# Fitting a nanobody to a kiwifruit phosphatase

Our target is probable protein phosphatase 2C 8 isoform X1 from the kiwifruit Actinidia eriantha, or possibly one domain of it. The site is a helical surface where nonpolar side chains lie among charged ones.

Target sequence: MRACFSKMDEEVNGSSGGGSDGKRKTVGSTTVLVVMGKEEVVVANCGVSRVVLGRGGVAVPLSEDHKPYRLDERERVEAIGGWITNRYGSDCLGGLGTSRSIAQIQYGAGHQHLKPYMICEPEVTVSKRTESDNFLIIVSDGLWDVVSNEVACDVVTKCFEEKLRKGFAEGKAAAEAASMLAGLALCKGSKDNISVIVVELSKAS

Starting nanobody: EVQLVESGGGLVQAGGSLRLSCVASGITVETSFLAWYRQPPGNERDWVATIYSGIPVYADSVKGRFTVSRDNAKNTLYLQMNSLEPEDTATYYCWDVRRKIWGQGTLVTVSS

Modelled complex:
Amino acid sequence: MRACFSKMDEEVNGSSGGGSDGKRKTVGSTTVLVVMGKEEVVVANCGVSRVVLGRGGVAVPLSEDHKPYRLDERERVEAIGGWITNRYGSDCLGGLGTSRSIAQIQYGAGHQHLKPYMICEPEVTVSKRTESDNFLIIVSDGLWDVVSNEVACDVVTKCFEEKLRKGFAEGKAAAEAASMLAGLALCKGSKDNISVIVVELSKAS
Amino acid sequence: EVQLVESGGGLVQAGGSLRLSCVASGITVETSFLAWYRQPPGNERDWVATIYSGIPVYADSVKGRFTVSRDNAKNTLYLQMNSLEPEDTATYYCWDVRRKIWGQGTLVTVSS
């Protein structure tokens, strides 16, 4: 899994240069990978995306965001001579609100993106599946700044309950839940583009 | 052209109830992502409630007291406000979340 993230970091850097300005540097991105096994869920996270499991009506986080203010992330950076700055009340590494990312070419406002401090190594969590596992919520930064894990799970749970009542086609409730979460983030003042994936989990049969 | 027209505001005593309406044209309320906001005097607009696909979500400050509902035949969104408090005094707005279109607002005043 770590080798895959390192290769992705390399490929993103190599494929930079979009359509609008050939002189712009590639912006680094955060990535989360979820692998569903028969008995396990494996989450590999690099950055500030988050995975939350709905388990019997309870929100269970399966990853922890890589924020510069997170004590172990701050200690790692400072131990090798880096520093965390505070910008407008937010802790930053190289002008970014993350301590890990894919593609290390990003240069933040007033700070160079520095390779040994900003890393692409994923944090991997393995969780055992239960029969109460109903869904996964996989969201980029932007939602989690304005919506709690518990509220997000309540929204998704309600959408799935409406599926039972209204006979939605399979998969439609997850799409509706993703749309509702994205719209709720917008209503609550999120200004970022938000990617939301909701995965309905079937029981082991 | 999309238009949202709020009505039903007025003066009410604390503990009272009021129902606001938002009549829509140019969109279909049943399939739209709609929200209620309020702007207290001298303050910023605050989110009150959201509805999409028949599923409402409420701000903590109004949960249990306010209810969002729809009449699809009249293409109208409602906000039923119960147990009103002076802090609920505001201009209430209907908002289309995706199109970012506001109504003109309706004033609610709650007297003590």

All structures and shifts in binding here come from computation, not measurement. Numbering runs sequentially along each chain, without an antibody scheme.

At the start, the binder's CDR2 lies against target residues including C159, E176 and M180, while framework residues Y37 and W47 and CDR3 residues W95 and V97 gather around target C187. Each round is compared with the baseline, the best design so far.

## CDR1 and CDR2 along the central helix

True or false: F33Q with Y52N would cost the binder some of its binding? True, and the predicted loss is large. In CDR1, F33 rests on target M180 and G183. In CDR2, Y52 covers target S179 and M180 and hydrogen-bonds to E176. With smaller, polar amides in place of these rings, the binder cannot be placed reliably. Lost aromatic packing is a plausible cause, though we cannot divide the blame.

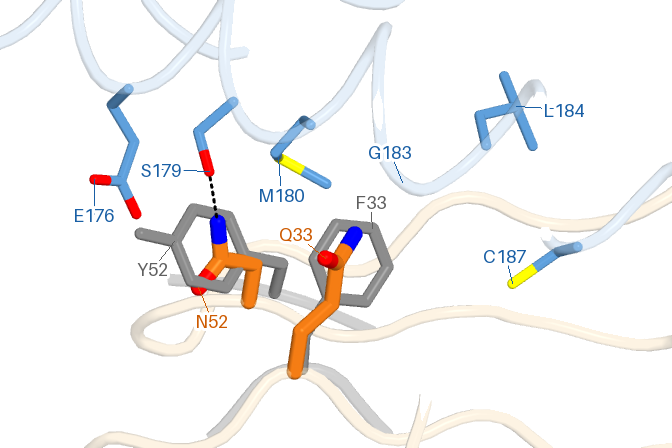
F33Q and Y52N near target E176, S179, M180 and G183, with old side chains gray, new ones orange and target residues blue. In every panel, a dashed line is a polar contact in that particular model; the text goes by what most predictions agree on, which may be fewer bonds.

Gain, loss or no change from A35K? A large loss is predicted. The binder's A35, in CDR1, only grazes target C187, and the lysine variant has no dependable bound structure. A long, charged side chain probably finds too little room there.

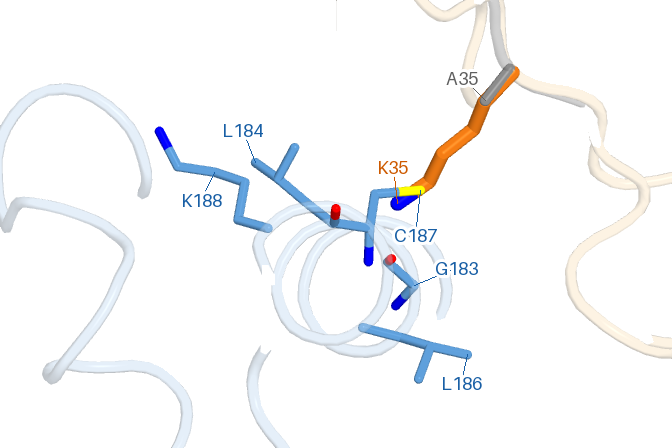
A35K, laid onto the earlier design's pose, near target G183, L184 and C187.

## The tip of CDR2

If we introduce I55P, should we expect the binder to improve? No, expect a steep decline. The binder's I55 leans on target K158, C159 and E162. The proline variant yields no trustworthy contacts to compare, but proline restricts the backbone and removes its amide hydrogen, so it may distort the loop.

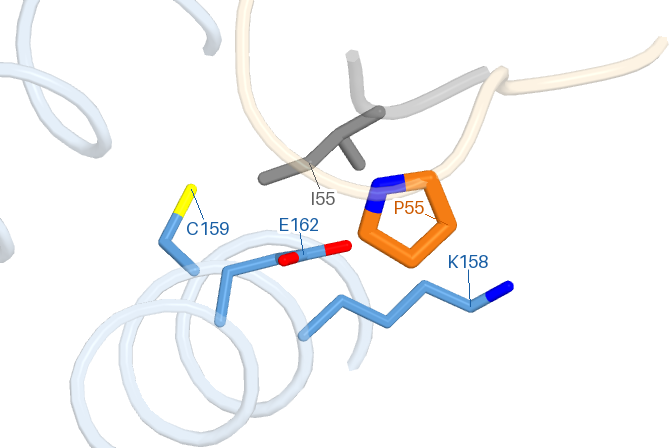
I55P, laid onto the earlier design's pose, beside target K158, C159 and E162.

True or false: I55V would boost affinity for the target? True, predicted affinity goes up. Valine keeps isoleucine's contacts with target K158 and C159, while the one with E162 drops out in this model. It is a carbon shorter but still branches next to the backbone, so it may preserve the loop's shape and fit more easily. I55V enters the baseline.

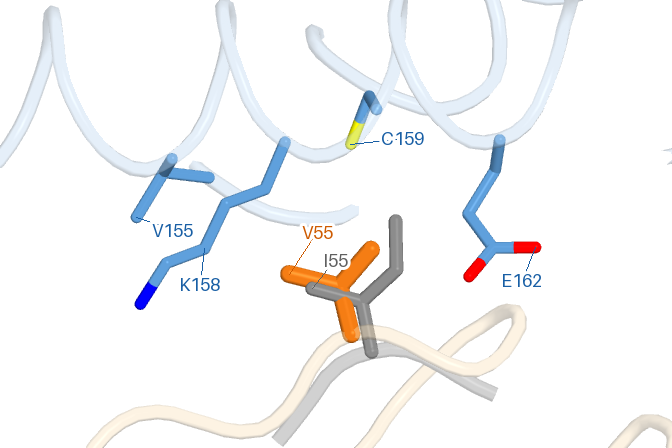
I55V beside target V155, K158, C159 and E162.

## CDR1 and CDR3

Can you tell me whether binding gets worse or better with F33H and R99N together? Better, by the prediction. The binder's H33 sits against target M180 and G183, as phenylalanine did, offering a smaller, more polar ring. At CDR3 position 99, neither arginine nor asparagine keeps up a contact with the target. The contacts do not explain the gain, and this round credits neither swap alone. Both are carried forward.

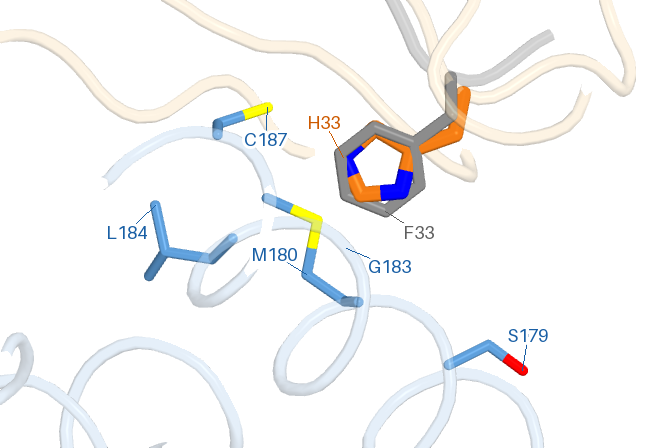
F33H near target S179, M180 and G183.

## CDR2 and the charged rim

So, G54Y: good idea or bad idea for binding? Bad idea, as predicted binding drops. The binder's G54 just brushes target E162, whereas tyrosine lies against both E162 and K166. Why doesn't the extra contact help? Perhaps the turn needs glycine's flexibility, or the ring screens charged groups from water without enough in return.

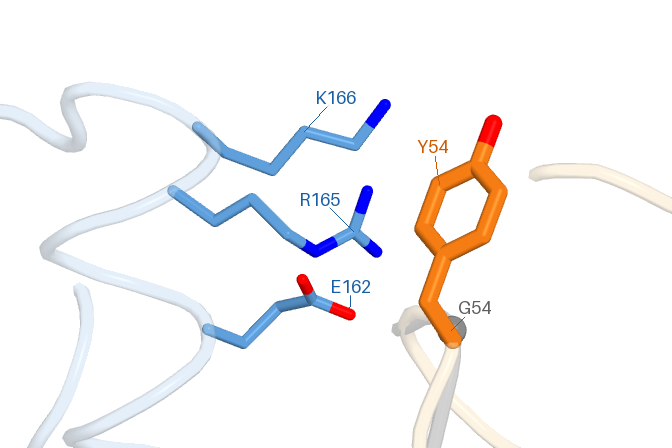
G54Y beside target E162, R165 and K166.

True or false: pairing Y52F with G54Y would weaken binding? True, the model loses binding. Y54 again reaches target E162 and K166, while the ring at binder position 52 moves from target E176, S179 and M180 to M180, G183 and L184.

Other contacts shift too. Binder T50 gains packing on target C187, and V55 on M180. Meanwhile binder H33 leaves target G183, V97 leaves L186, and S53 loses its hydrogen bond to K163. This suggests that the whole binder settles differently.

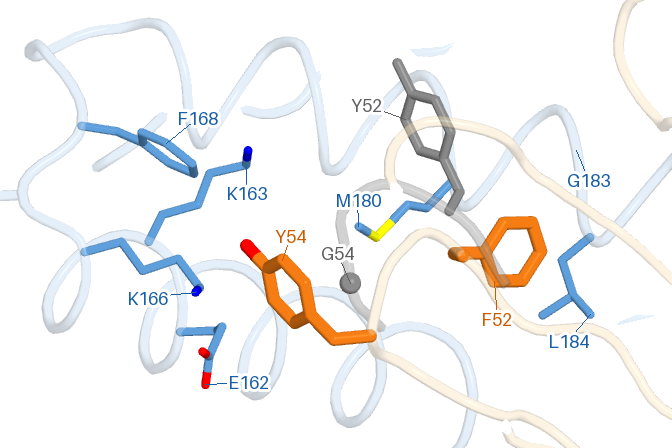
Y52F and G54Y with target E162, K166, M180, G183 and L184.

Gain, loss or no change from Y52F alone? Loss, and the computed drop is large, more than for the pair. Phenylalanine touches the same target residues as tyrosine, E176, S179 and M180, so packing offers no explanation. The missing hydroxyl may matter beside the acidic E176. Y52 hydrogen-bonds to it in the starting design, although that bond is not evident in the present baseline.

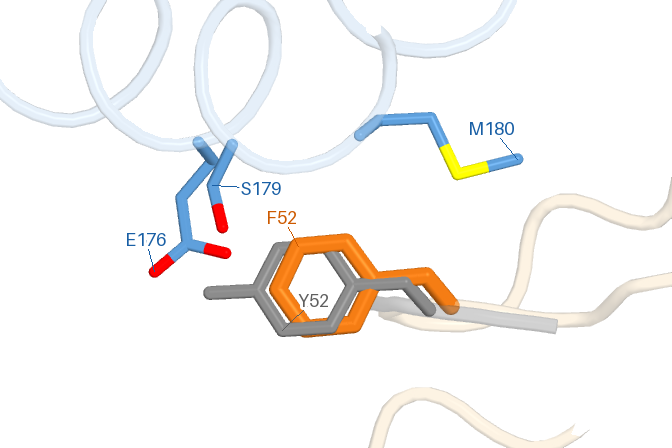
Y52F against target E176, S179 and M180.

If we put in Y52K, should we expect an improvement? No, expect a sharp decline. Lysine could in principle pair with target E176, yet no convincing bound arrangement emerges. A flexible, charged chain is probably a poor substitute for a ring that also covers target S179 and M180.

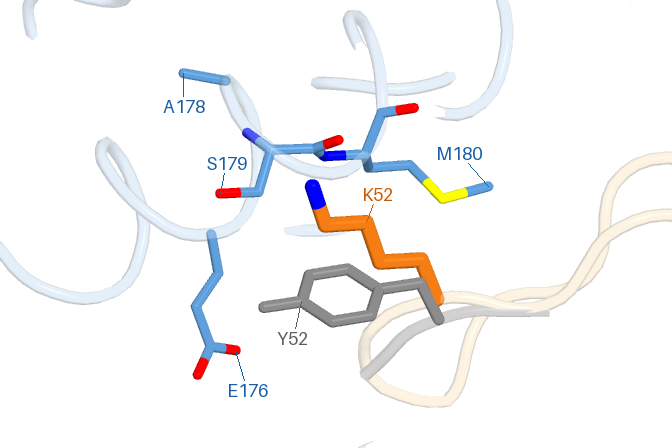
Y52K, laid onto the earlier design's pose, near target E176, S179 and M180.

True or false: V55L would raise affinity? False, predicted affinity falls a long way. In this comparison valine touches target K158, C159 and E162, while leucine misses E162. That explains little, since valine's own contact with E162 comes and goes. With valine ahead of isoleucine, leucine and proline, the position seems to suit a compact side chain that branches near the backbone.

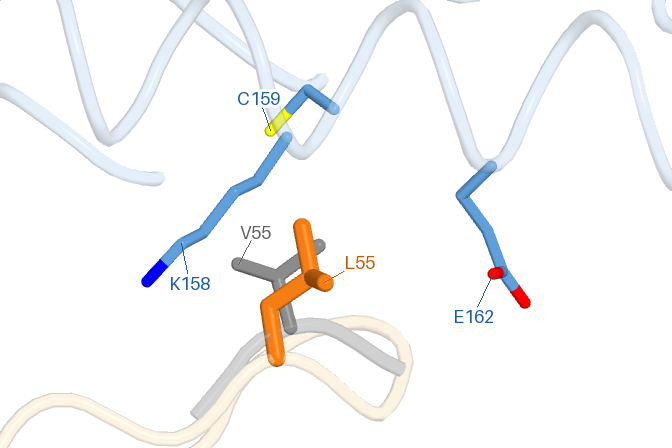
V55L beside target K158, C159 and E162.

Can you tell me whether Y52F with K100Q makes binding worse or better? Much worse, the prediction says. F52 keeps the packing on target E176, S179 and M180 but lacks the hydroxyl. In CDR3, K100 forms a salt bridge with target D192, whereas neutral glutamine finds no lasting partner. Y52F is already very costly alone, so we cannot tell what that bridge is worth.

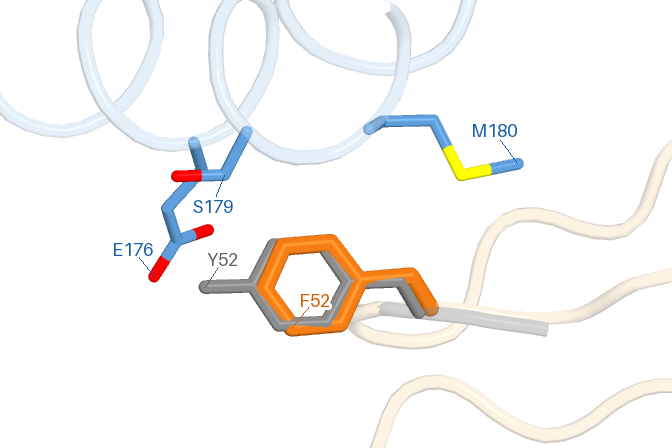
Y52F with target E176, S179 and M180.

## The face over target M180 and C187

Now, A35M: good idea or bad idea? Bad idea, with a large fall in modelled binding. Alanine sits just within reach of target C187, and methionine leaves the binder without a reliable placement. Since both a charged and a nonpolar long chain fare badly here, size is the likelier problem.

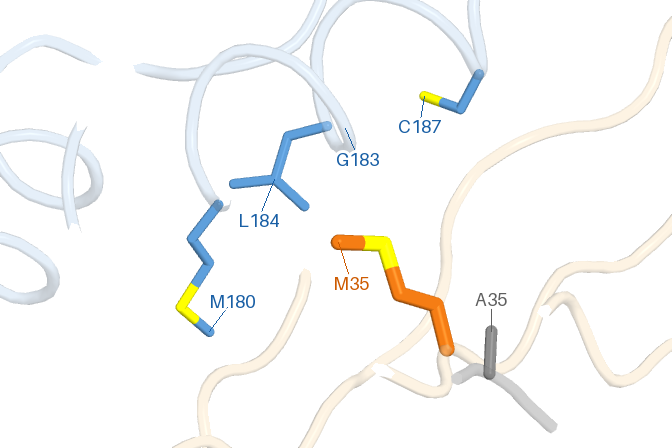
A35M near target M180, G183, L184 and C187.

True or false: T50F would cost the binder some binding? False, it is predicted to gain. In CDR2, T50 only skims target M180, L184 and C187. Phenylalanine packs against all of them and G183 too. Glycine has no side chain, so target G183 probably leaves a hollow on the helix that the ring can fill.

Nearby, binder H33 trades its packing on target M180 and G183 for hydrogen bonds to the side chain and backbone of S179, and binder V55 reaches target M180. T50F joins the baseline.

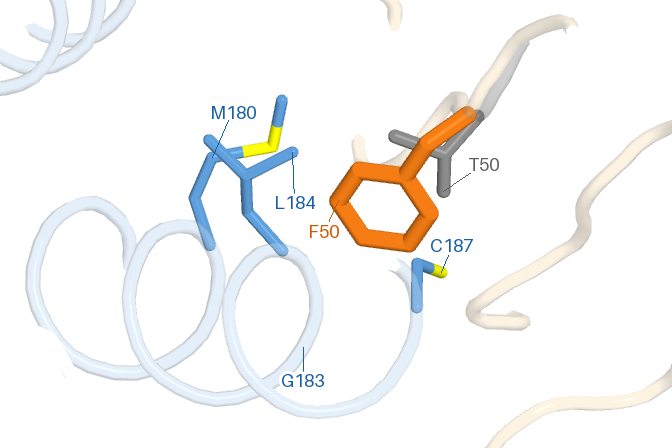
T50F against target M180, G183, L184 and C187.

Gain, loss or no change from F50Y? No meaningful change is predicted. Tyrosine keeps the ring's contacts and adds a hydrogen bond to the backbone of target M180. Binder H33 gains packing on target S179 but loses its bond to that residue's backbone. These effects may cancel, or the new bond may only repay the cost of taking a hydroxyl out of water. The baseline keeps F50.

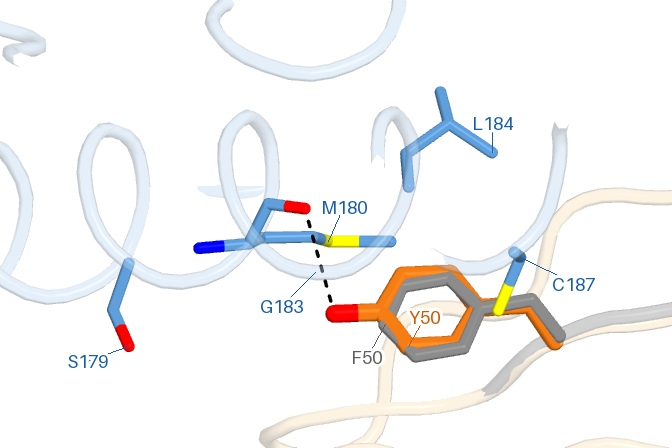
F50Y with target S179, M180, G183, L184 and C187.

If we introduce H33F, restoring the original residue, should we expect the binder to improve? No, expect a large decline. Phenylalanine returns to target M180 and G183 and cannot make histidine's hydrogen bonds to S179. Binder F50 also loses target G183, V57 loses L184, and Y52 loses its hydrogen bond to E176. F33 and F50 may be competing for the same hollow. This isolates the value of histidine, though only with F50 present, and H33 stays.

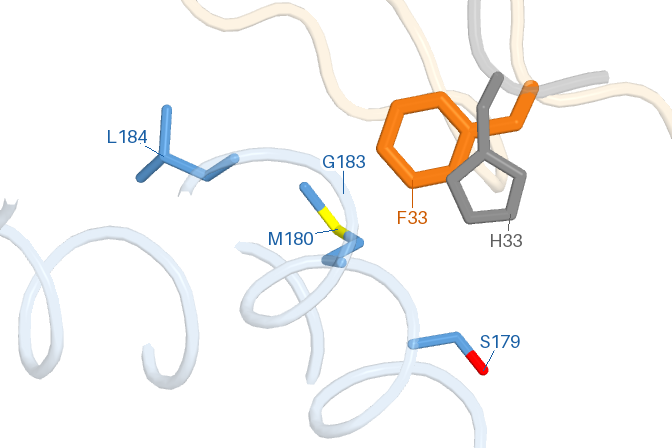
H33F near target S179, M180, G183 and L184.

## The whole interface

The best design carries F33H, T50F, I55V and R99N. It is predicted to bind far better than the start, with moderate confidence in the modelled interface.

Final nanobody: EVQLVESGGGLVQAGGSLRLSCVASGITVETSHLAWYRQPPGNERDWVAFIYSGVPVYADSVKGRFTVSRDNAKNTLYLQMNSLEPEDTATYYCWDVRNKIWGQGTLVTVSS

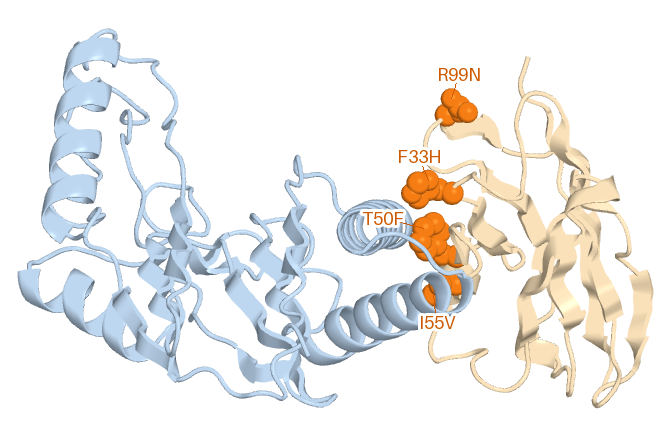
The final complex, with the target pale blue, the binder pale orange and side chains that differ from the start as orange spheres.

What does this target want from a binder? The predictions favor an aromatic ring at binder position 50, phenylalanine or tyrosine, over target M180, G183, L184 and C187. Beside it they favor rings that can hydrogen-bond: histidine at 33 for target S179, and tyrosine at 52 for target E176. At 55 they prefer compact valine against target K158 and C159.

Other contacts go untested by swaps. Binder W47, V57, W95 and V97 supply nonpolar packing across target L184, L186 and C187. Hydrogen bonds link binder Y37 to the backbone of target C187, S53 to K163 and E176, and R98 to S179.

The predictions argue against long side chains at binder position 35, tyrosine in place of G54, proline or leucine at 55, phenylalanine or lysine at 52, and phenylalanine at 33 alongside F50. Among the positions tried, they reward added bulk only at 50, where the target's helix appears to leave room for it.